Substitutions in a minibinder against a MarR/EmrR family transcriptional regulator from Mycobacteriales

Target sequence: MRRERASAFDSAVHQPVRLSILAILAGGTEVDFRYLISELGLSDGNLGRHLTTLHEAGLIHLKEGYNGSRTRTWISLTPQGETAFKREAELLKPIIAAAEQL

Starting binder sequence: MSEQDLQLLAIFPYYTFRYLYRQDGEAAARRYVEEVVRRAGREAVRRLFRAYGALLRRRGLGREHERELRRLERADFDAEALFEALYYFDRRD

All structures and binding changes here are computer predictions, not laboratory measurements.

1. Q: The first parent, meaning the best design so far, is the starting binder. Its Glu35 touches target Leu92, and its Ala44 touches target Ala99. What does E35R+A44P do?

A: The pair is predicted to boost binding and becomes the parent. Arg35 keeps the Leu92 contact, forms a salt bridge with target Glu90 and hydrogen-bonds to the backbone of target Ala89. Pro44 still meets Ala99, and binder Arg59 now reaches target Glu39. Placing a positive charge beside Glu90 plausibly helps, though neither substitution is tested alone here.

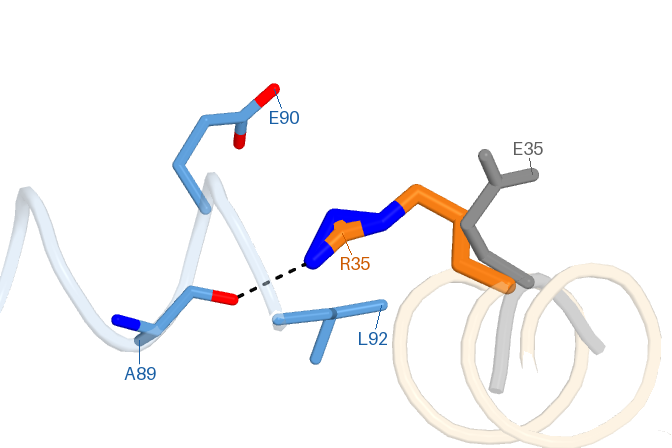
E35R beside target Ala89, Glu90 and Leu92, with the old side chain gray, the new one orange and target residues blue. Throughout, dashed lines are the polar contacts of just the one model drawn; some don't hold up in repeat predictions, and the text doesn't count them.

2. Q: Binder Leu9 rests on target Pro16 and Pro94, binder Ile11 on target Ser20 and Ile24, and binder Arg59 forms a salt bridge with target Glu39. How does L9V+I11M+R59M fare?

A: It is predicted to diminish binding greatly, with no reliable placement on the target. Shortening residue 9 might weaken the first helix's hold, but the three effects cannot be separated.

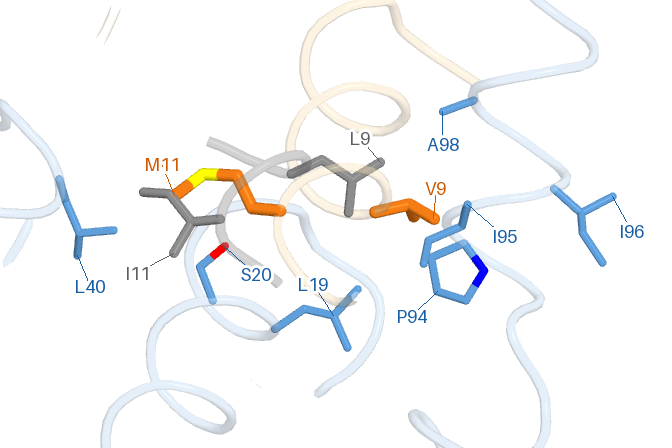
I11M and L9V overlaid on the parent's pose, near target Leu19, Ser20, Leu40 and Ile95.

3. Q: Binder Ile11 touches target Ser20 and Ile24, binder Arg47 meets target Leu102, and binder Leu55 has no lasting contact. What follows from I11F+R47Q+L55D?

A: Predicted binding is sharply diminished, and the complex is uncertain. A rigid ring may crowd position 11, or aspartate may destabilize the third helix.

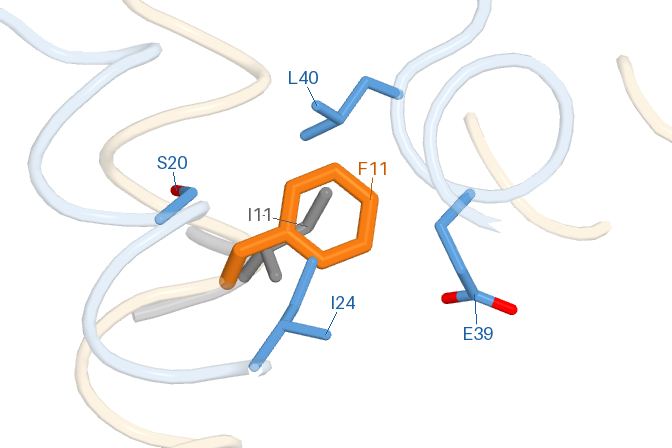
I11F overlaid on the parent's pose, near target Ser20, Ile24, Glu39 and Leu40.

4. Q: Pro13, in the binder's first helix, lies against target Ile95. What about P13L?

A: This substitution is predicted to boost binding, giving a new parent. Leu13 still touches Ile95. Binder Leu8 gains target Pro16 and Val17, and binder Ile11 gains target Leu40, while binder Phe12 leaves target Ala89. Proline lacks the backbone NH used in helical hydrogen bonding, so replacing it probably lets the helix sit better.

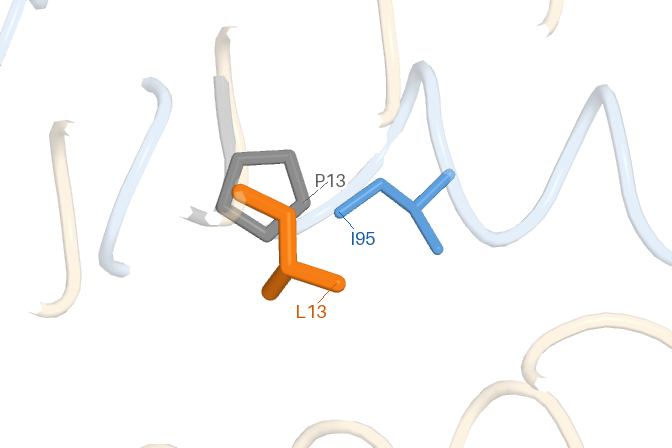
P13L beside target Ile95.

5. Q: Binder Leu9 touches target Pro16, and binder Arg47 touches target Leu102. Binder Tyr19 covers target Ala26, Gly27 and Phe85 and hydrogen-bonds to Glu82. What does L9R+Y19N+R47I do?

A: The mutant is predicted to diminish binding severely and has no dependable pose. Polar side chains at 9 and 19 probably suit their largely nonpolar surroundings poorly, though no single cause is isolated.

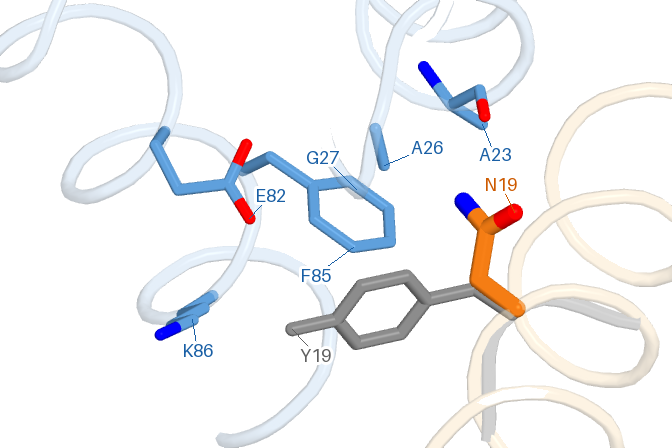
Y19N overlaid on the parent's pose, near target Ala26, Gly27, Glu82 and Phe85.

6. Q: Binder Tyr15 lies against target Ala23 and Ile24 and hydrogen-bonds to target Tyr35 and Glu39. Binder Ala40 grazes target Ile95 and Ala99. How does Y15I+A40V compare?

A: Binding is predicted to diminish greatly, leaving the binder's position unresolved. Isoleucine cannot make tyrosine's side-chain hydrogen bonds, a likely cost, although crowding by Val40 may contribute.

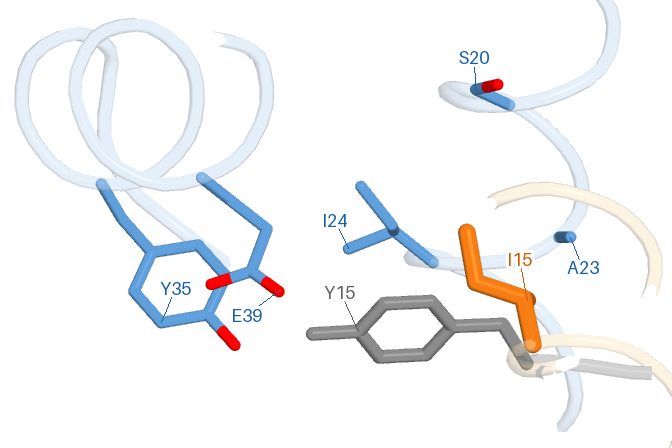
Y15I overlaid on the parent's pose, near target Ala23, Ile24, Tyr35 and Glu39.

7. Q: Binder Leu8 contacts target Pro16, Val17, Ser20 and Leu40. Binder Arg59 bonds with target Ser38 and Glu39, while binder Leu86 has no regular partner. What comes of L8A+R59N+L86F?

A: Together they are predicted to boost binding, and all three pass into the parent. Ala8 retains Pro16 and Val17, Asn59 only brushes Ser38, and Phe86 makes no lasting contact. Binder Gln4 gains target Leu42 and binder Leu9 gains target Ile95, while binder Tyr19 loses its bond to target Glu82. The first helix may settle differently, but these contacts do not clearly explain the gain.

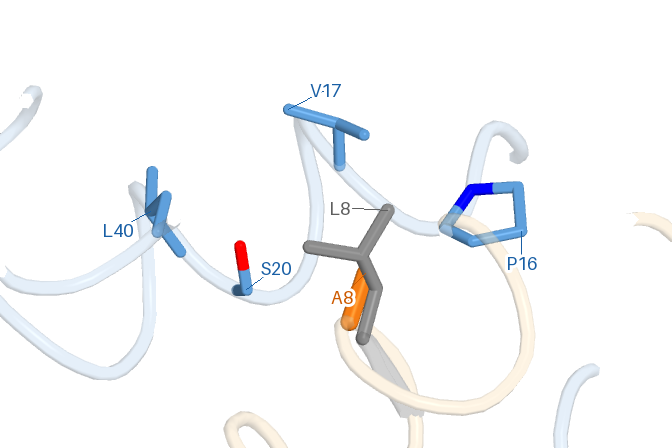
L8A beside target Pro16, Val17, Ser20 and Leu40.

8. Q: Binder Phe12 nestles among target Leu19, Ala23, Phe85, Glu88 and Ile95. Binder Arg35 touches target Leu92 and hydrogen-bonds to the Glu90 backbone. What does F12I+R35E do?

A: The pair is predicted to diminish binding. Ile12 meets target Pro16, Leu19 and Ser20 but falls short of Phe85, and Glu35 keeps only Leu92. An underfilled pocket and a negative charge near Glu90 could both matter.

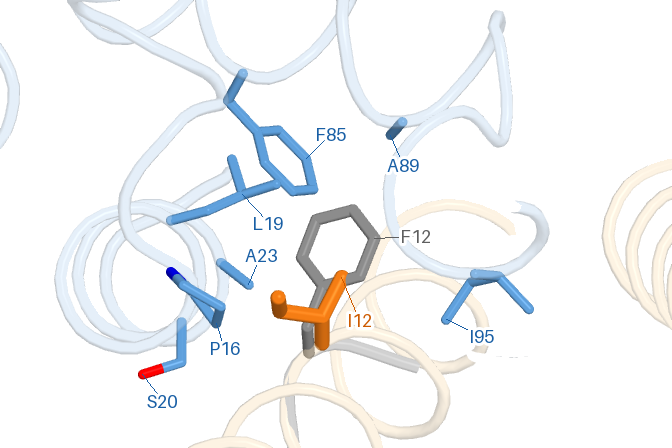
F12I among target Pro16, Leu19, Ser20, Ala23, Phe85 and Ile95.

9. Q: Binder Tyr19 covers target Ala26, Gly27 and Phe85. What is the effect of Y19D?

A: This one substitution is predicted to diminish binding drastically, and no trustworthy pose emerges. Short, charged aspartate probably cannot cover the nonpolar patch and may be repelled by target Glu82.

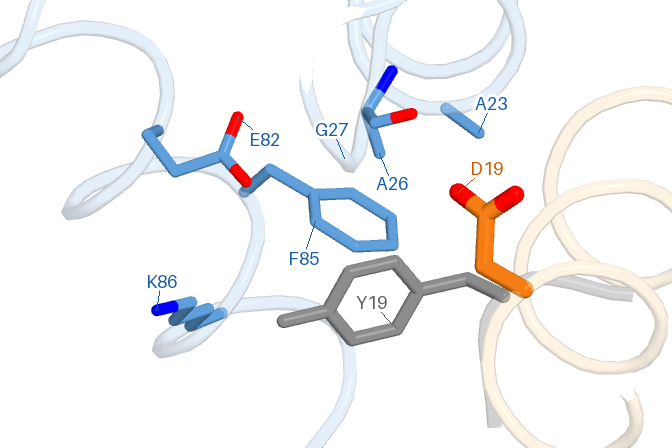
Y19D overlaid on the parent's pose, near target Ala26, Gly27, Glu82 and Phe85.

10. Q: Binder Ile11 sits against target Ser20, Ile24 and Leu40. How does I11M fare by itself?

A: Predicted binding is about the same, so the parent stays. Met11 touches target Glu39 and Leu40, suggesting that a flexible nonpolar chain can find comparable packing. Mutant 2's loss therefore probably involves its other substitutions.

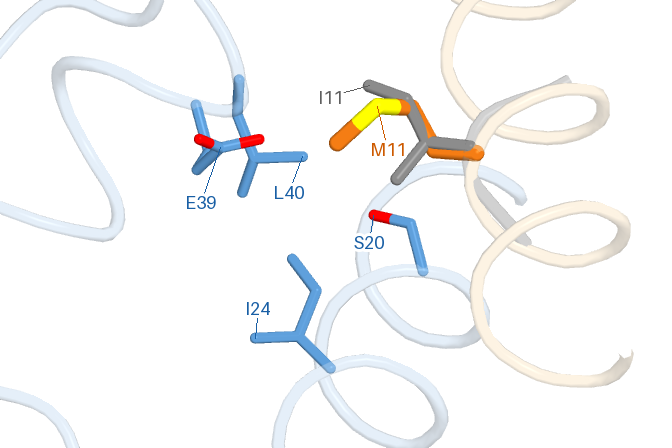
I11M near target Ser20, Ile24, Glu39 and Leu40.

11. Q: Binder Tyr19 lies over target Ala26, Gly27 and Phe85, and binder Arg39 leans on target Ile96. What about Y19M+R39V?

A: Binding is predicted to hold level, and neither substitution is kept. Met19 retains only Phe85, and Val39 still touches Ile96. Given the result with aspartate, nonpolar cover for Phe85 seems more important than the ring itself.

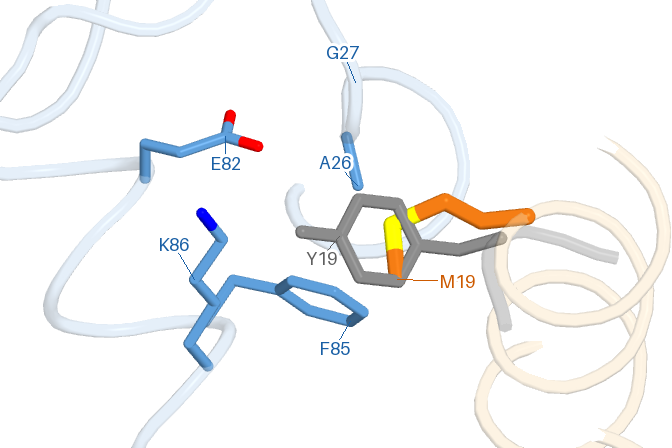
Y19M near target Ala26, Gly27, Glu82 and Phe85.

12. Q: Binder Asp5 touches target Pro16. What does D5V do?

A: It leaves predicted binding essentially unchanged and is set aside. Val5 also touches Pro16, so this contact apparently needs no charge. Binder Arg35 regains its salt bridge to target Glu90 without an evident benefit.

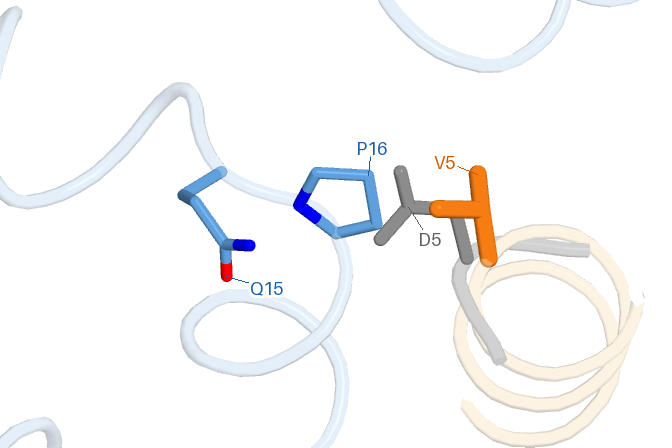
D5V beside target Gln15 and Pro16.

13. Q: Binder Ala8 meets target Pro16 and Val17. How does A8M compare?

A: Little change in binding is predicted, and Ala8 stays. Met8 also reaches target Ser20 and Leu40, while binder Gln4 loses target Leu42. The site seems to accept small or long side chains, so small size alone is unlikely to explain mutant 7's gain.

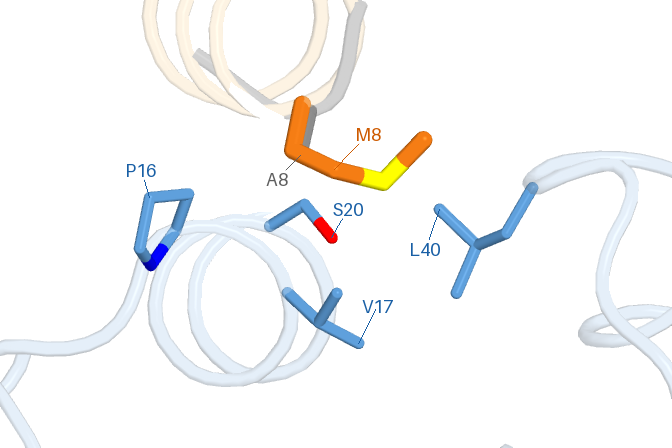
A8M beside target Pro16, Val17, Ser20 and Leu40.

14. Q: Binder Tyr32 touches target Leu92, and binder Arg39 touches target Ile96. What follows from Y32H+R39V?

A: The mutant is predicted to bind about as well as the parent, which stands. Val39 keeps Ile96, but His32 and binder Val36 both lose Leu92, and binder Phe12 loses target Ala23. These contacts appear dispensable here.

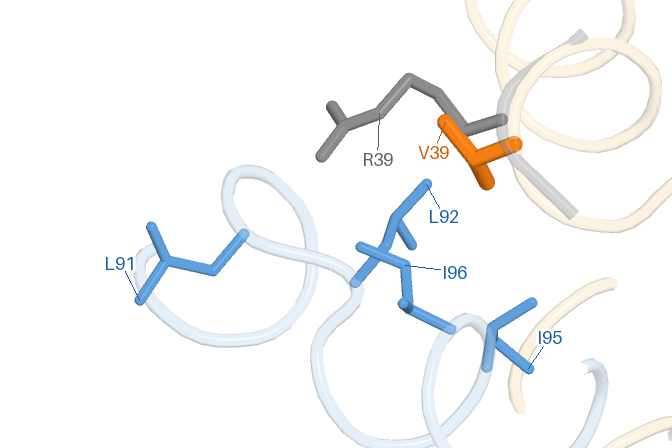
R39V near target Leu91, Leu92, Ile95 and Ile96.

15. Q: Binder Asp5 borders target Pro16, and binder Phe12 fills the pocket lined by target Leu19, Ala23, Phe85, Glu88 and Ile95. What does D5E+F12K do?

A: Binding is predicted to diminish steeply, with no credible docked arrangement. Since position 5 tolerates valine, the likelier cause is lysine's charge in a mostly hydrophobic pocket, although it is not tested alone.

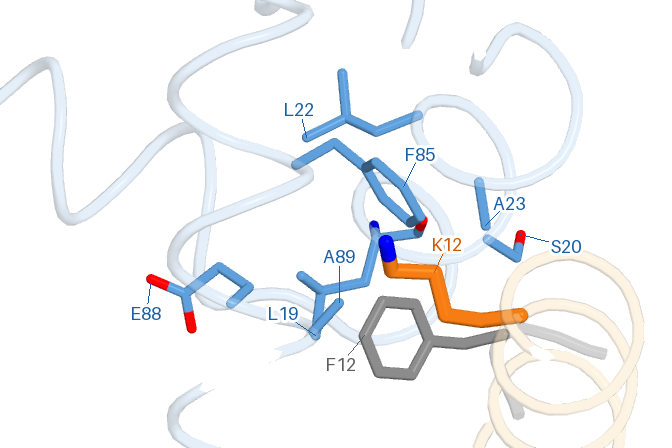
F12K overlaid on the parent's pose, near target Leu19, Ala23, Phe85 and Glu88.

16. Q: Binder Arg35 rests on target Leu92 and hydrogen-bonds to the Glu90 backbone. How does R35F fare?

A: It is predicted to diminish binding. Phe35 keeps Leu92 but loses the hydrogen bond, and new contacts elsewhere, such as binder Met1 with target Gln101, do not compensate. Arginine's polar tip thus appears valuable, consistent with mutants 1 and 8.

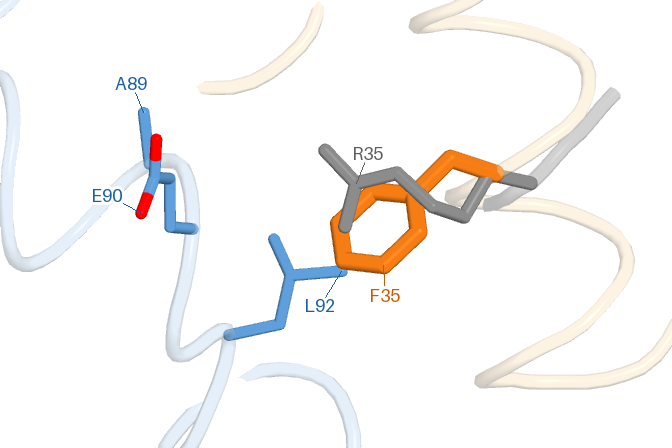
R35F beside target Ala89, Glu90 and Leu92.

17. Q: Binder Arg47 lies against Leu102, the target's last residue. What about R47E?

A: Reversing the charge makes no appreciable difference to predicted binding, and Arg47 is retained. Glu47 also touches Leu102, suggesting that the side chain's carbon stem supplies the contact.

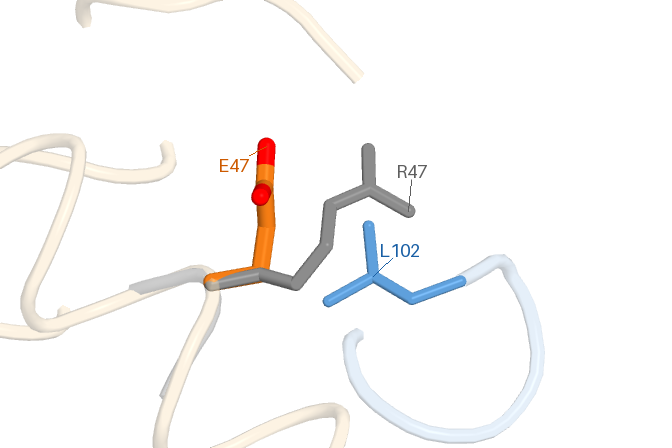
R47E beside target Leu102.

18. Q: Binder Arg47 touches target Leu102, and binder Leu55 skims target Glu39, Leu40 and Gly41. What comes of R47M+L55F?

A: Predicted binding stays much the same, as does the parent. Met47 keeps Leu102, Phe55 settles against Leu40 and Gly41, and binder Gln7 hydrogen-bonds to the Leu40 backbone. Extra contact at this edge seems to add little.

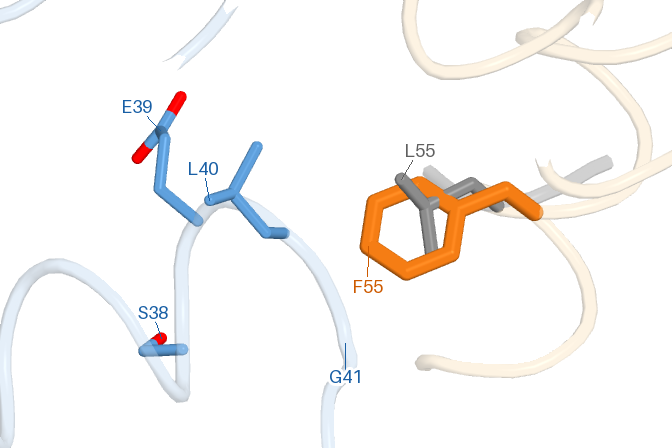
L55F near target Ser38, Glu39, Leu40 and Gly41.

19. Q: Binder Leu13 touches target Ile95. What does L13M do?

A: It is predicted to leave binding roughly unchanged and is not adopted. Met13 still meets Ile95, while binder Leu9 loses that contact and binder Arg39 gains target Leu92. Either helix-friendly nonpolar residue appears to serve, supporting the idea that proline is a hindrance here.

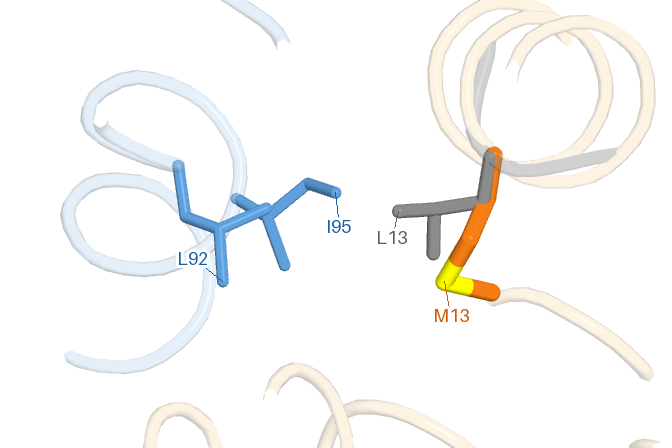
L13M near target Leu92 and Ile95.

The best design overall is mutant 7, which carries L8A+P13L+E35R+A44P+R59N+L86F. It is predicted to boost binding greatly over the starting binder, and its interface is modelled with confidence.

Final binder sequence: MSEQDLQALAIFLYYTFRYLYRQDGEAAARRYVERVVRRAGREPVRRLFRAYGALLRRNGLGREHERELRRLERADFDAEALFEAFYYFDRRD

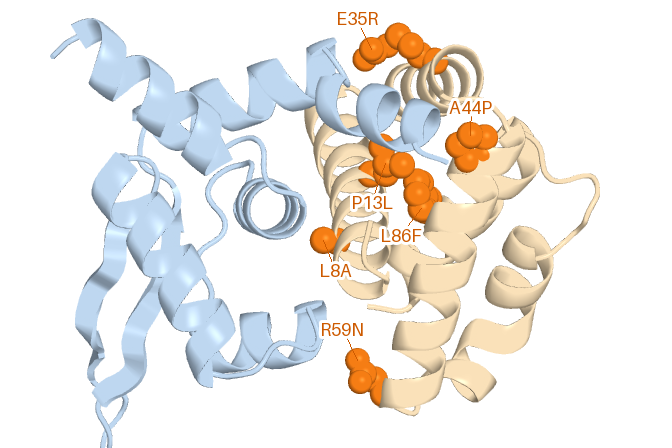
The whole final complex, with the target pale blue, the binder pale orange and side chains that differ from the start as orange spheres.

Against this target, the predictions favor a first helix with a largely hydrophobic face. They favor phenylalanine at binder position 12, among target Leu19, Ala23, Phe85 and Ile95, and tyrosine at 15, bonding to target Tyr35 and Glu39, though both are changed only alongside other residues. Binder position 19 suits tyrosine or methionine over target Phe85, and 13 suits leucine or methionine against target Ile95. Isoleucine or methionine serves at 11, and leucine at 9 is best left in place. On the second helix, the predictions favor arginine at 35, lying across target Leu92 and bonding to Glu90.

Binder positions 5, 8, 32, 39 and 47 accept some variety, and added contacts at 8 or 55 bring no predicted gain. The clearest things to avoid are proline at 13, aspartate at 19 and loss of arginine at 35. Combined substitutions also argue against charge at 9 or 12, a smaller side chain at 12, and removing the tyrosine at 15.